Client: Which surface of the target does this nanobody cover?

Consultant: The target is a SPOR domain-containing protein from Proteus mirabilis, and the surface is a patch of beta strands with neighbouring helices and loops. Every structure and effect on binding here is computed, not measured in a laboratory.

Client: Here is the target: PQPVSSSIAIAQGYYVQVGALSNQTNAQTWLTELTNALNTQGVINTTDGLHKVQLGPYSSKAQAETIKSALKQSKNIDGFIVSQ

And the starting nanobody: QVQLVESGGGLVQAGGSLRLSCAVSGRTDSRFTFGWFRQAPGKEREFVAGINWRGDRTYVADSAKGRFTISRDNAKNSVYLQMDSLKPEDTALYYCAAGLVYNSSSYYRPEFFDYWGQGTQVTVSS

Modelled complex:
Amino acid sequence: PQPVSSSIAIAQGYYVQVGALSNQTNAQTWLTELTNALNTQGVINTTDGLHKVQLGPYSSKAQAETIKSALKQSKNIDGFIVSQ
Amino acid sequence: QVQLVESGGGLVQAGGSLRLSCAVSGRTDSRFTFGWFRQAPGKEREFVAGINWRGDRTYVADSAKGRFTISRDNAKNSVYLQMDSLKPEDTALYYCAAGLVYNSSSYYRPEFFDYWGQGTQVTVSS
């Protein structure tokens, strides 16, 4: 999967947000690590000067819950689901 | 703009206890993850303990496991580090750090924390 830089047009769907950083390079690096580890896609969603690291989009909340569970099991990350 | 101010450091004999406090002020986000880091002279800053943004999970470095406890009180906008069974090796400048990183042992890297205090000195004498 190819990460998408922060943009105005974020695809509709469910996302799992794992963090928000003020440093864009660090956010992109972390996104790349997570997408590779979980074999999934993600985006950087920038609002209010923060670069939110989000996995997705997923077409259902159930898919997003699966990813959230995988993050907790494999990475001990306690993210949360947002919809776009 | 978030400010972190540590307090509670000081001189203590080995085997003793200290409780560090970190007052959080300015624009605060209930989803901040907090960490305590320390730096001894001539060494790199190292992770000590972290607490997730929900407050229900904590992580403590192996060197402090069983001896240090991190906690937070959102009503007081404060984070604490309870340090028991202190050793001379715990002597360091202790920093409180905050970030919007949602709670992984790998997320306690210093570069993922946007806000840092100036530190409070802990000195443990033998």

Numbering runs sequentially along each chain, not by an antibody scheme. In the binder's CDR3, does p.Asn103Gly with p.Tyr107His raise, lower or preserve binding?

Consultant: Raises it, by prediction. The starting design has no reliable placement, whereas now binder His107 rests against target Trp30, and Gly103 grazes target Asn76 and Ile77. Smaller side chains may let the loop settle, though neither edit can be credited alone. Both carry forward into the incumbent, our best design so far.

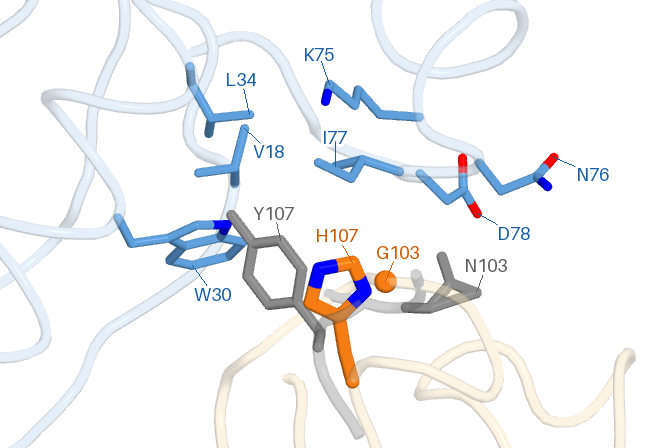
Edits p.Asn103Gly and p.Tyr107His near target Trp30, Asn76 and Ile77, with old side chains gray, new ones orange and target residues blue. Throughout, dashed lines are the polar contacts of just the one model drawn; the text goes by what most predictions agree on, which may be fewer bonds.

Client: True or false: with p.Tyr102Pro and p.Phe112His, the design no longer binds as well as the incumbent.

Consultant: True, it is predicted to bind far less well. In the incumbent, binder Tyr102 forms backbone hydrogen bonds with target Val18 and Asp78, while Phe112 lies against target Leu21. The new design has no dependable pose. Proline lacks the amide hydrogen such pairing uses, and histidine is more polar than phenylalanine, so either could be responsible.

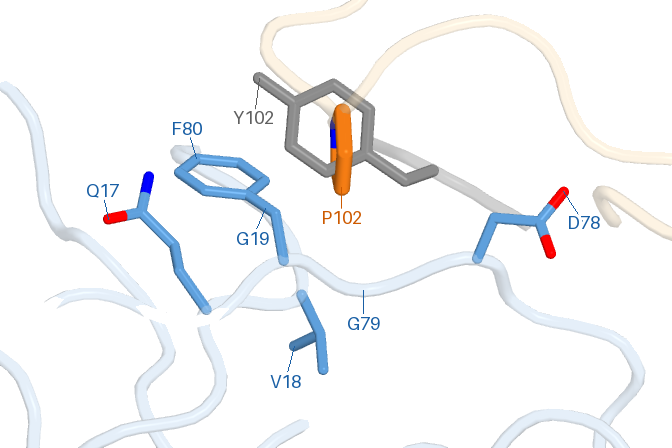
Edit p.Tyr102Pro beside target Val18, Asp78 and Phe80.

Client: Could p.Arg31Ile in CDR1 and p.Arg54Lys in CDR2 give a tighter hold?

Consultant: No, a much looser predicted hold, with no clear placement. Binder Arg31 leans on target Phe80, and Arg54 forms a salt bridge with target Asp78, despite sitting near target Lys68. Lysine keeps the charge, so arginine's broad, flat tip may matter at one position or both.

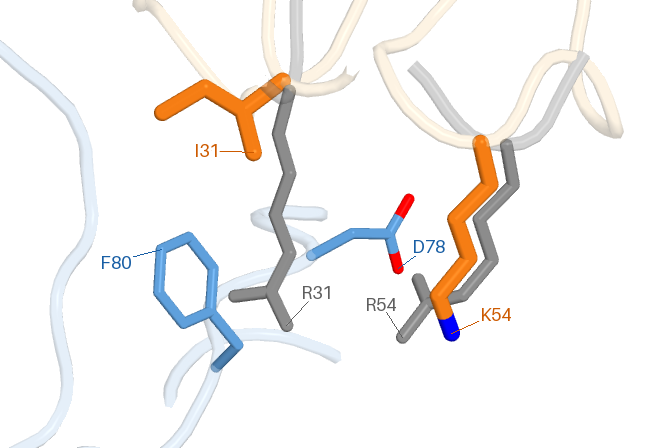
Edits p.Arg31Ile and p.Arg54Lys with target Asp78 and Phe80.

Client: Say we introduce p.Leu100Phe and p.Phe112Met in CDR3. Gain, loss or no real change?

Consultant: No real change is predicted. Binder Phe100, like leucine, pairs its backbone with target Ala20 and contacts target Leu50. Met112 keeps target Leu21 and reaches target Trp30, and binder Asn52 gains a hydrogen bond to target Asp78. These hydrophobic swaps seem tolerated, but the incumbent stays.

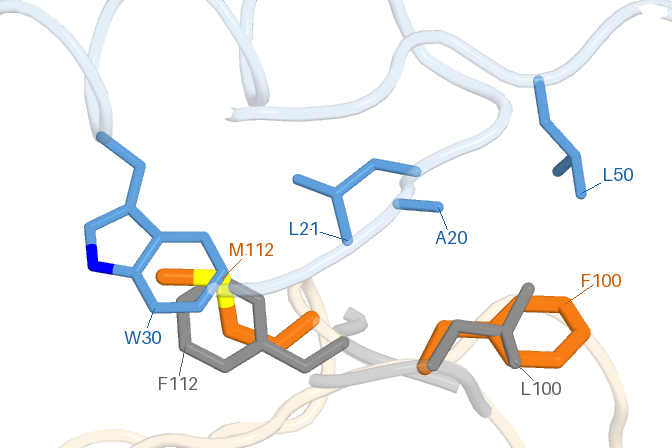
Edits p.Leu100Phe and p.Phe112Met among target Ala20, Leu21, Trp30 and Leu50.

Client: Does p.Leu100Val with p.Ser104Asp raise, lower or preserve binding?

Consultant: Lowers it, in the prediction. Binder Leu100 lies on target Ala20 and Leu50, and Ser104 pairs its backbone with target Asn76; after the edits, the pose is uncertain. Shorter, branched valine may fit poorly, or the new charge may be unwelcome.

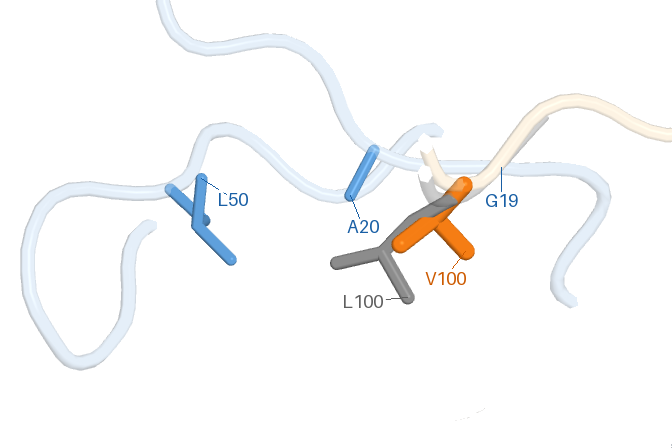
Edit p.Leu100Val beside target Gly19, Ala20 and Leu50.

Client: True or false: p.Leu100Phe with p.Ser104Asp binds less well than the incumbent.

Consultant: False; predicted binding is about equal, and the incumbent remains. Binder Phe100 keeps leucine's contacts. Asp104 loses the backbone pairing with target Asn76, while binder Asn52 and Arg57 gain hydrogen bonds to target Asp78 and Asn76, respectively. Only position 100 differs from the previous design, which points to valine as the problem there.

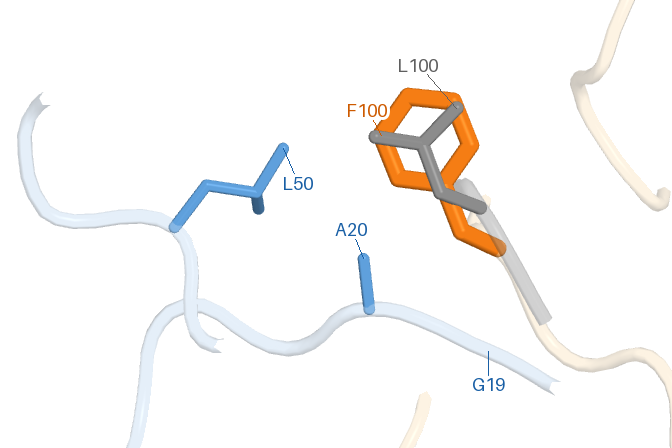
Edit p.Leu100Phe beside target Gly19, Ala20 and Leu50.

Client: Could p.Leu100Phe with p.Gly103Asp tighten the hold?

Consultant: Yes, a far tighter predicted hold, and both edits enter the incumbent. Binder Phe100 again keeps the same partners, while Asp103 settles against target Ile77, which glycine only brushes. In CDR2, binder Asp56 gains a salt bridge with target Lys72 and Arg57 rests against that lysine, although binder Arg54 also approaches its like charge. Since earlier Phe100 designs are neutral, I suspect Asp103, but this pair does not isolate it.

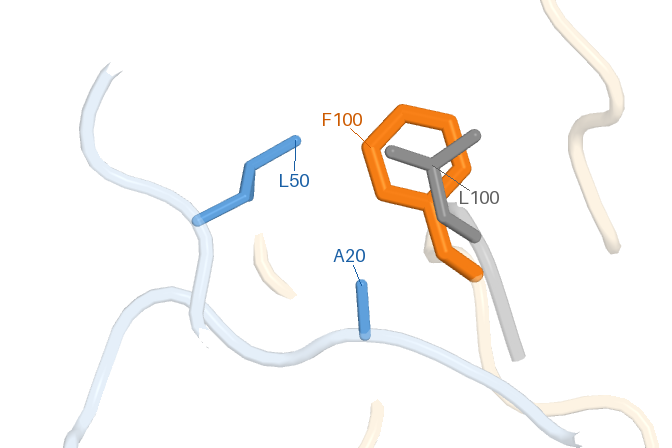
Edit p.Leu100Phe with target Ala20 and Leu50.

Client: Suppose we add p.His107Phe alone. Gain, loss or no real change?

Consultant: A predicted gain, so it joins the incumbent. At this stage, neither side chain touches the target consistently. Binder Tyr102 gains contact with target Gly79, while Arg57 loses a hydrogen bond to target Asn76 and Val101 leaves target Leu21. The contacts don't explain the gain; an effect on loop shape is possible.

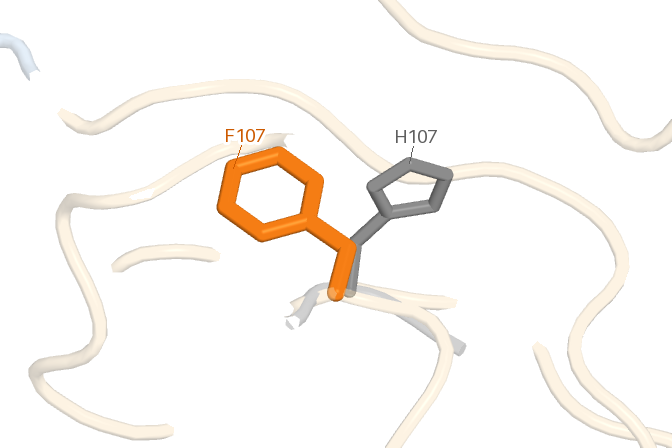
Edit p.His107Phe, with no target residue near enough to draw.

Client: Does p.Arg57Ala with p.Asp103Asn raise, lower or preserve binding?

Consultant: Lowers it sharply, as modelled. Binder Arg57 lies along target Lys72 and hydrogen-bonds to its backbone; alanine does neither. Asn103 still meets target Ile77, but the salt bridge from binder Asp56 to target Lys72 disappears. Losing either arginine's reach or aspartate's charge could be the cause.

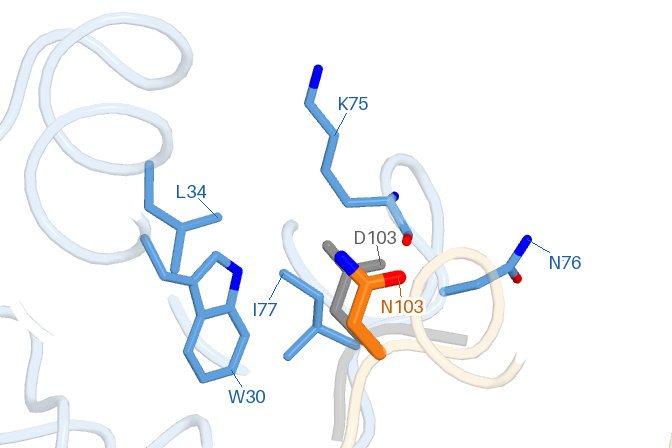
Edit p.Asp103Asn near target Lys75, Asn76 and Ile77.

Client: True or false: the reversion p.Asp103Gly binds less well than the incumbent.

Consultant: True, far less well by prediction. Glycine merely skims target Ile77, and CDR2 loosens: binder Trp53 leaves target Phe80, Arg54 stops packing against target Asp78, and Asp56 loses its salt bridge. New contacts, including binder Phe107 on target Trp30, don't compensate. This isolates Asp103 as important, perhaps because it steadies a pose that engages both loops.

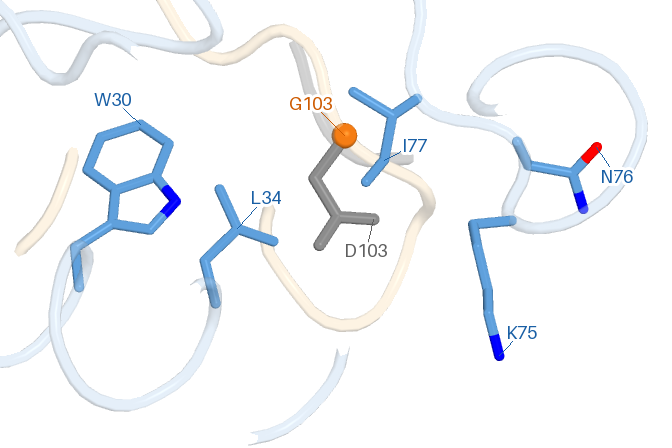
Edit p.Asp103Gly near target Trp30, Asn76 and Ile77.

Client: Could p.Val101Ala give a tighter hold?

Consultant: No, the modelled hold is much looser. Binder Val101 sits against target Trp30, on a helix, whereas alanine only grazes target Ala20. Binder Arg57, Tyr102 and Ser104 also lose contacts. Valine's hydrophobic bulk probably helps seat CDR3 against the tryptophan ring.

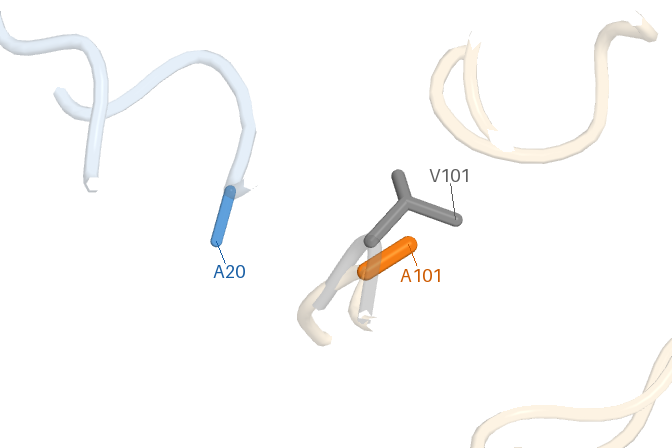
Edit p.Val101Ala by target Ala20, with the old binder superimposed on the new pose.

Client: Say we use p.Val101Ile instead. Gain, loss or no real change?

Consultant: No real change in computed binding. Isoleucine keeps the contact with target Trp30. Binder Arg57 gains a hydrogen bond to target Asn76, while Trp53 leaves target Phe80. There seems to be room for an extra carbon but no reward, so valine stays.

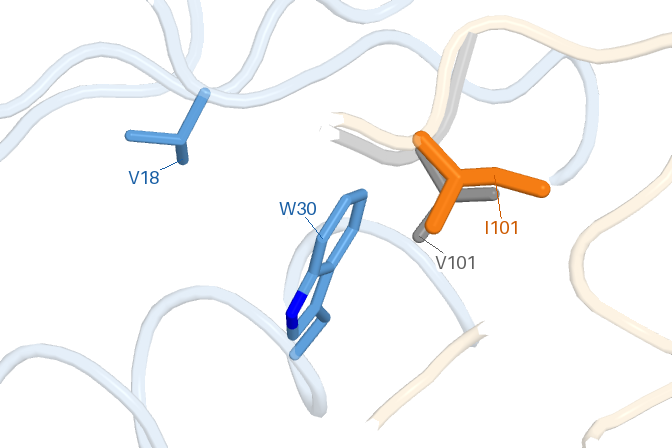
Edit p.Val101Ile with target Val18 and Trp30.

Client: Does p.Tyr102Arg with p.Glu111Tyr raise, lower or preserve binding?

Consultant: Lowers it greatly in the prediction, leaving no trustworthy pose. Binder Tyr102 covers target Val18, Gly19, Gly79 and Phe80, while Glu111 only brushes target Leu21 and Asn26. Glycines leave a flat surface that plausibly suits a ring better than a flexible, charged chain, though the edit at 111 may contribute.

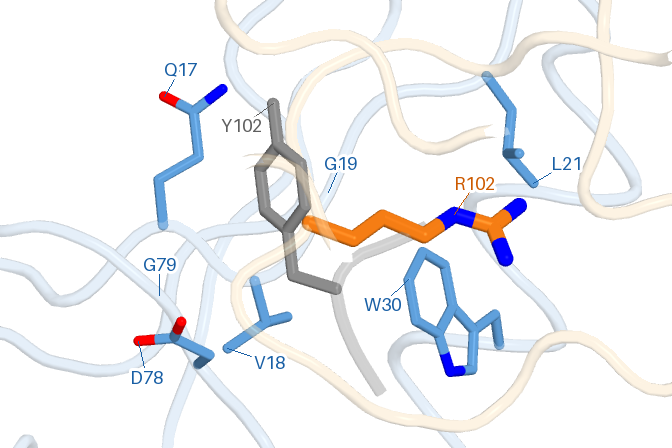
Edit p.Tyr102Arg, overlaid on the earlier pose, near target Val18, Gly19 and Gly79.

Client: True or false: p.Asp103Asn with p.Arg109Lys binds less well than the incumbent.

Consultant: True, and the predicted drop is large. Binder Arg109 forms a salt bridge with target Glu33, which lysine fails to keep. Asn103 retains target Ile77, yet binder Asp56 again loses target Lys72. That repetition suggests the charge at 103 matters, but both asparagine designs also remove an arginine.

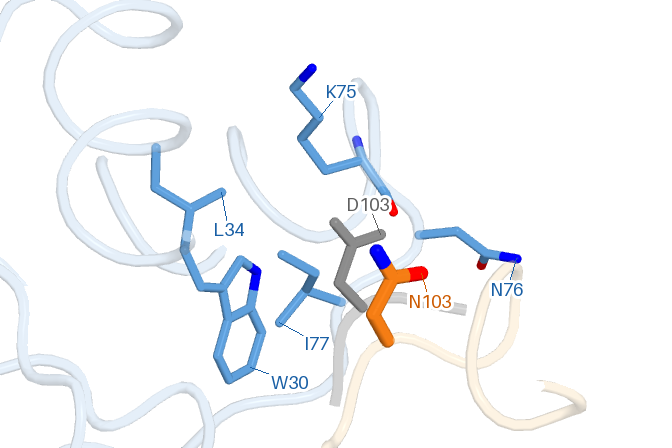
Edit p.Asp103Asn among target Leu34, Lys75 and Ile77.

Client: Could p.Val101Asn with p.Tyr108Phe tighten the hold?

Consultant: No, a far looser hold is expected. Binder Asn101 still touches target Trp30, and position 108 has no lasting target contact either way, so the contacts say little. A polar amide may be costly against tryptophan, or the lost tyrosine hydroxyl may matter within the binder.

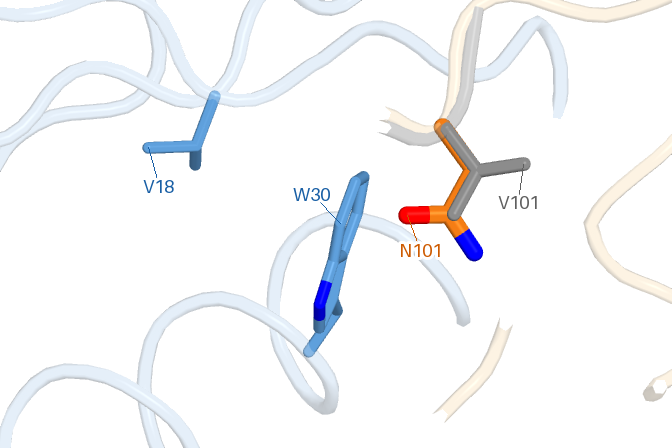
Edit p.Val101Asn with target Val18 and Trp30.

Client: Say we engineer in p.Tyr102Val and p.Phe112Ile. Gain, loss or no real change?

Consultant: A large predicted loss. Binder Tyr102 spans the target's glycine patch, and Phe112 contacts target Leu21 and Trp30 in the incumbent; with both rings gone, no convincing placement emerges. Hydrophobicity alone seems insufficient, perhaps because short, branched side chains cover less surface.

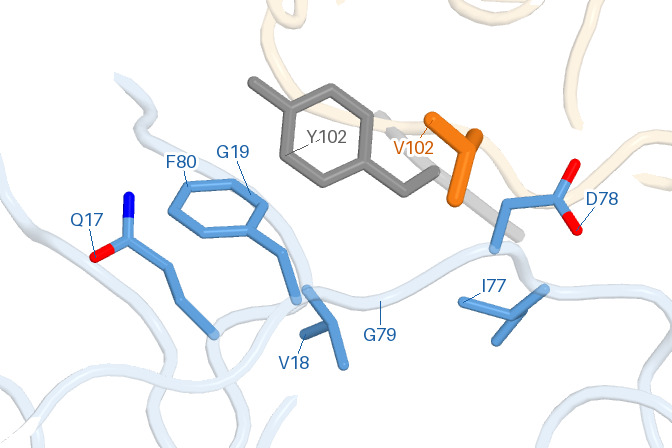
Edit p.Tyr102Val beside target Val18, Gly19, Gly79 and Phe80.

Client: Does p.Tyr102Phe with p.Phe112Asn raise, lower or preserve binding?

Consultant: Lowers it steeply, as computed, and the pose is unresolved. Binder position 102 keeps its ring and loses only a hydroxyl, while 112 becomes small and polar where it faces target Leu21 and Trp30. The latter looks more disruptive, but a role for the hydroxyl cannot be excluded.

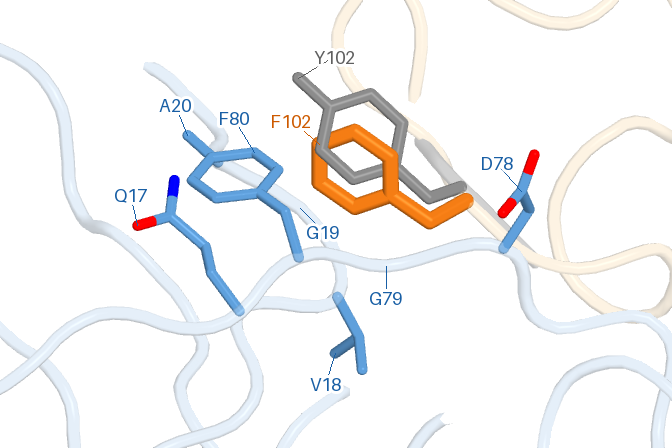
Edit p.Tyr102Phe, overlaid on the earlier pose, near target Val18, Asp78 and Phe80.

Client: True or false: p.Asn52Tyr with p.Asp114Thr binds less well than the incumbent.

Consultant: True, predicted binding is far weaker, with no settled pose. Binder Asn52 hydrogen-bonds to target Asp78, and Asp114 to both the backbone and side chain of target Ser22. Tyrosine may crowd the first site, and threonine may be a poorer acceptor at the second.

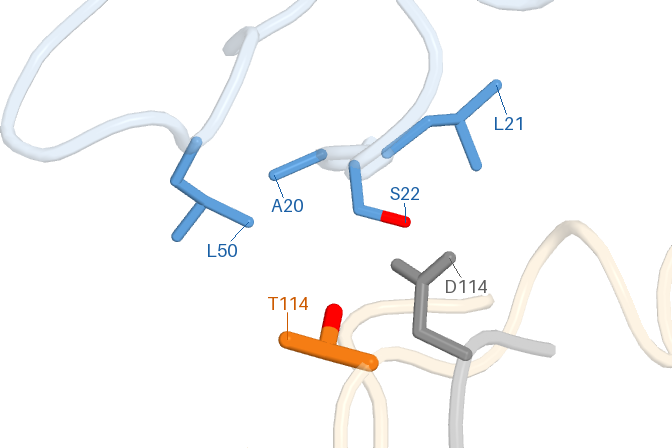
Edit p.Asp114Thr near target Ala20, Leu21 and Ser22.

Client: Which design comes out best overall?

Consultant: The one carrying p.Leu100Phe, p.Asn103Asp and p.Tyr107Phe relative to the start. It has a confidently modelled interface and is predicted to bind far better than the starting design. Its sequence is: QVQLVESGGGLVQAGGSLRLSCAVSGRTDSRFTFGWFRQAPGKEREFVAGINWRGDRTYVADSAKGRFTISRDNAKNSVYLQMDSLKPEDTALYYCAAGFVYDSSSFYRPEFFDYWGQGTQVTVSS

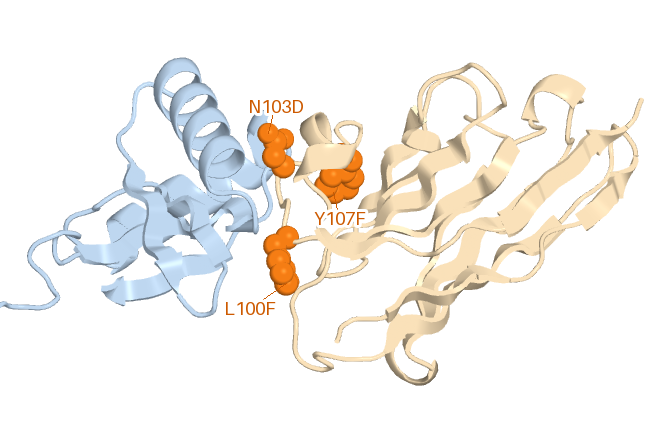
The whole final complex, with the target pale blue, the binder pale orange and side chains that differ from the start as orange spheres.

Client: So what does this target want from a binder?

Consultant: The predictions favor a CDR3 whose backbone at 100, 102 and 104 pairs with target Ala20, Val18, Asp78 and Asn76. Along it, they favor leucine or phenylalanine at 100, valine or isoleucine at 101 against target Trp30, and aspartate at 103 beside target Ile77. Phenylalanine beats histidine at binder 107, apparently indirectly. Tyrosine at 102 and phenylalanine or methionine at 112 look safest, though neither position is edited alone.

Around that core, they favor keeping binder Asn52 and Arg54 on target Asp78, Asp56 and Arg57 on target Lys72, Arg31 on target Phe80, Arg109 on target Glu33, and Asp114 on target Ser22, although that evidence comes mostly from paired edits. They argue against valine at binder 100, alanine at 101 and glycine at 103, and, less certainly, against putting polar side chains on the hydrophobic contacts or assuming that lysine can stand in for arginine.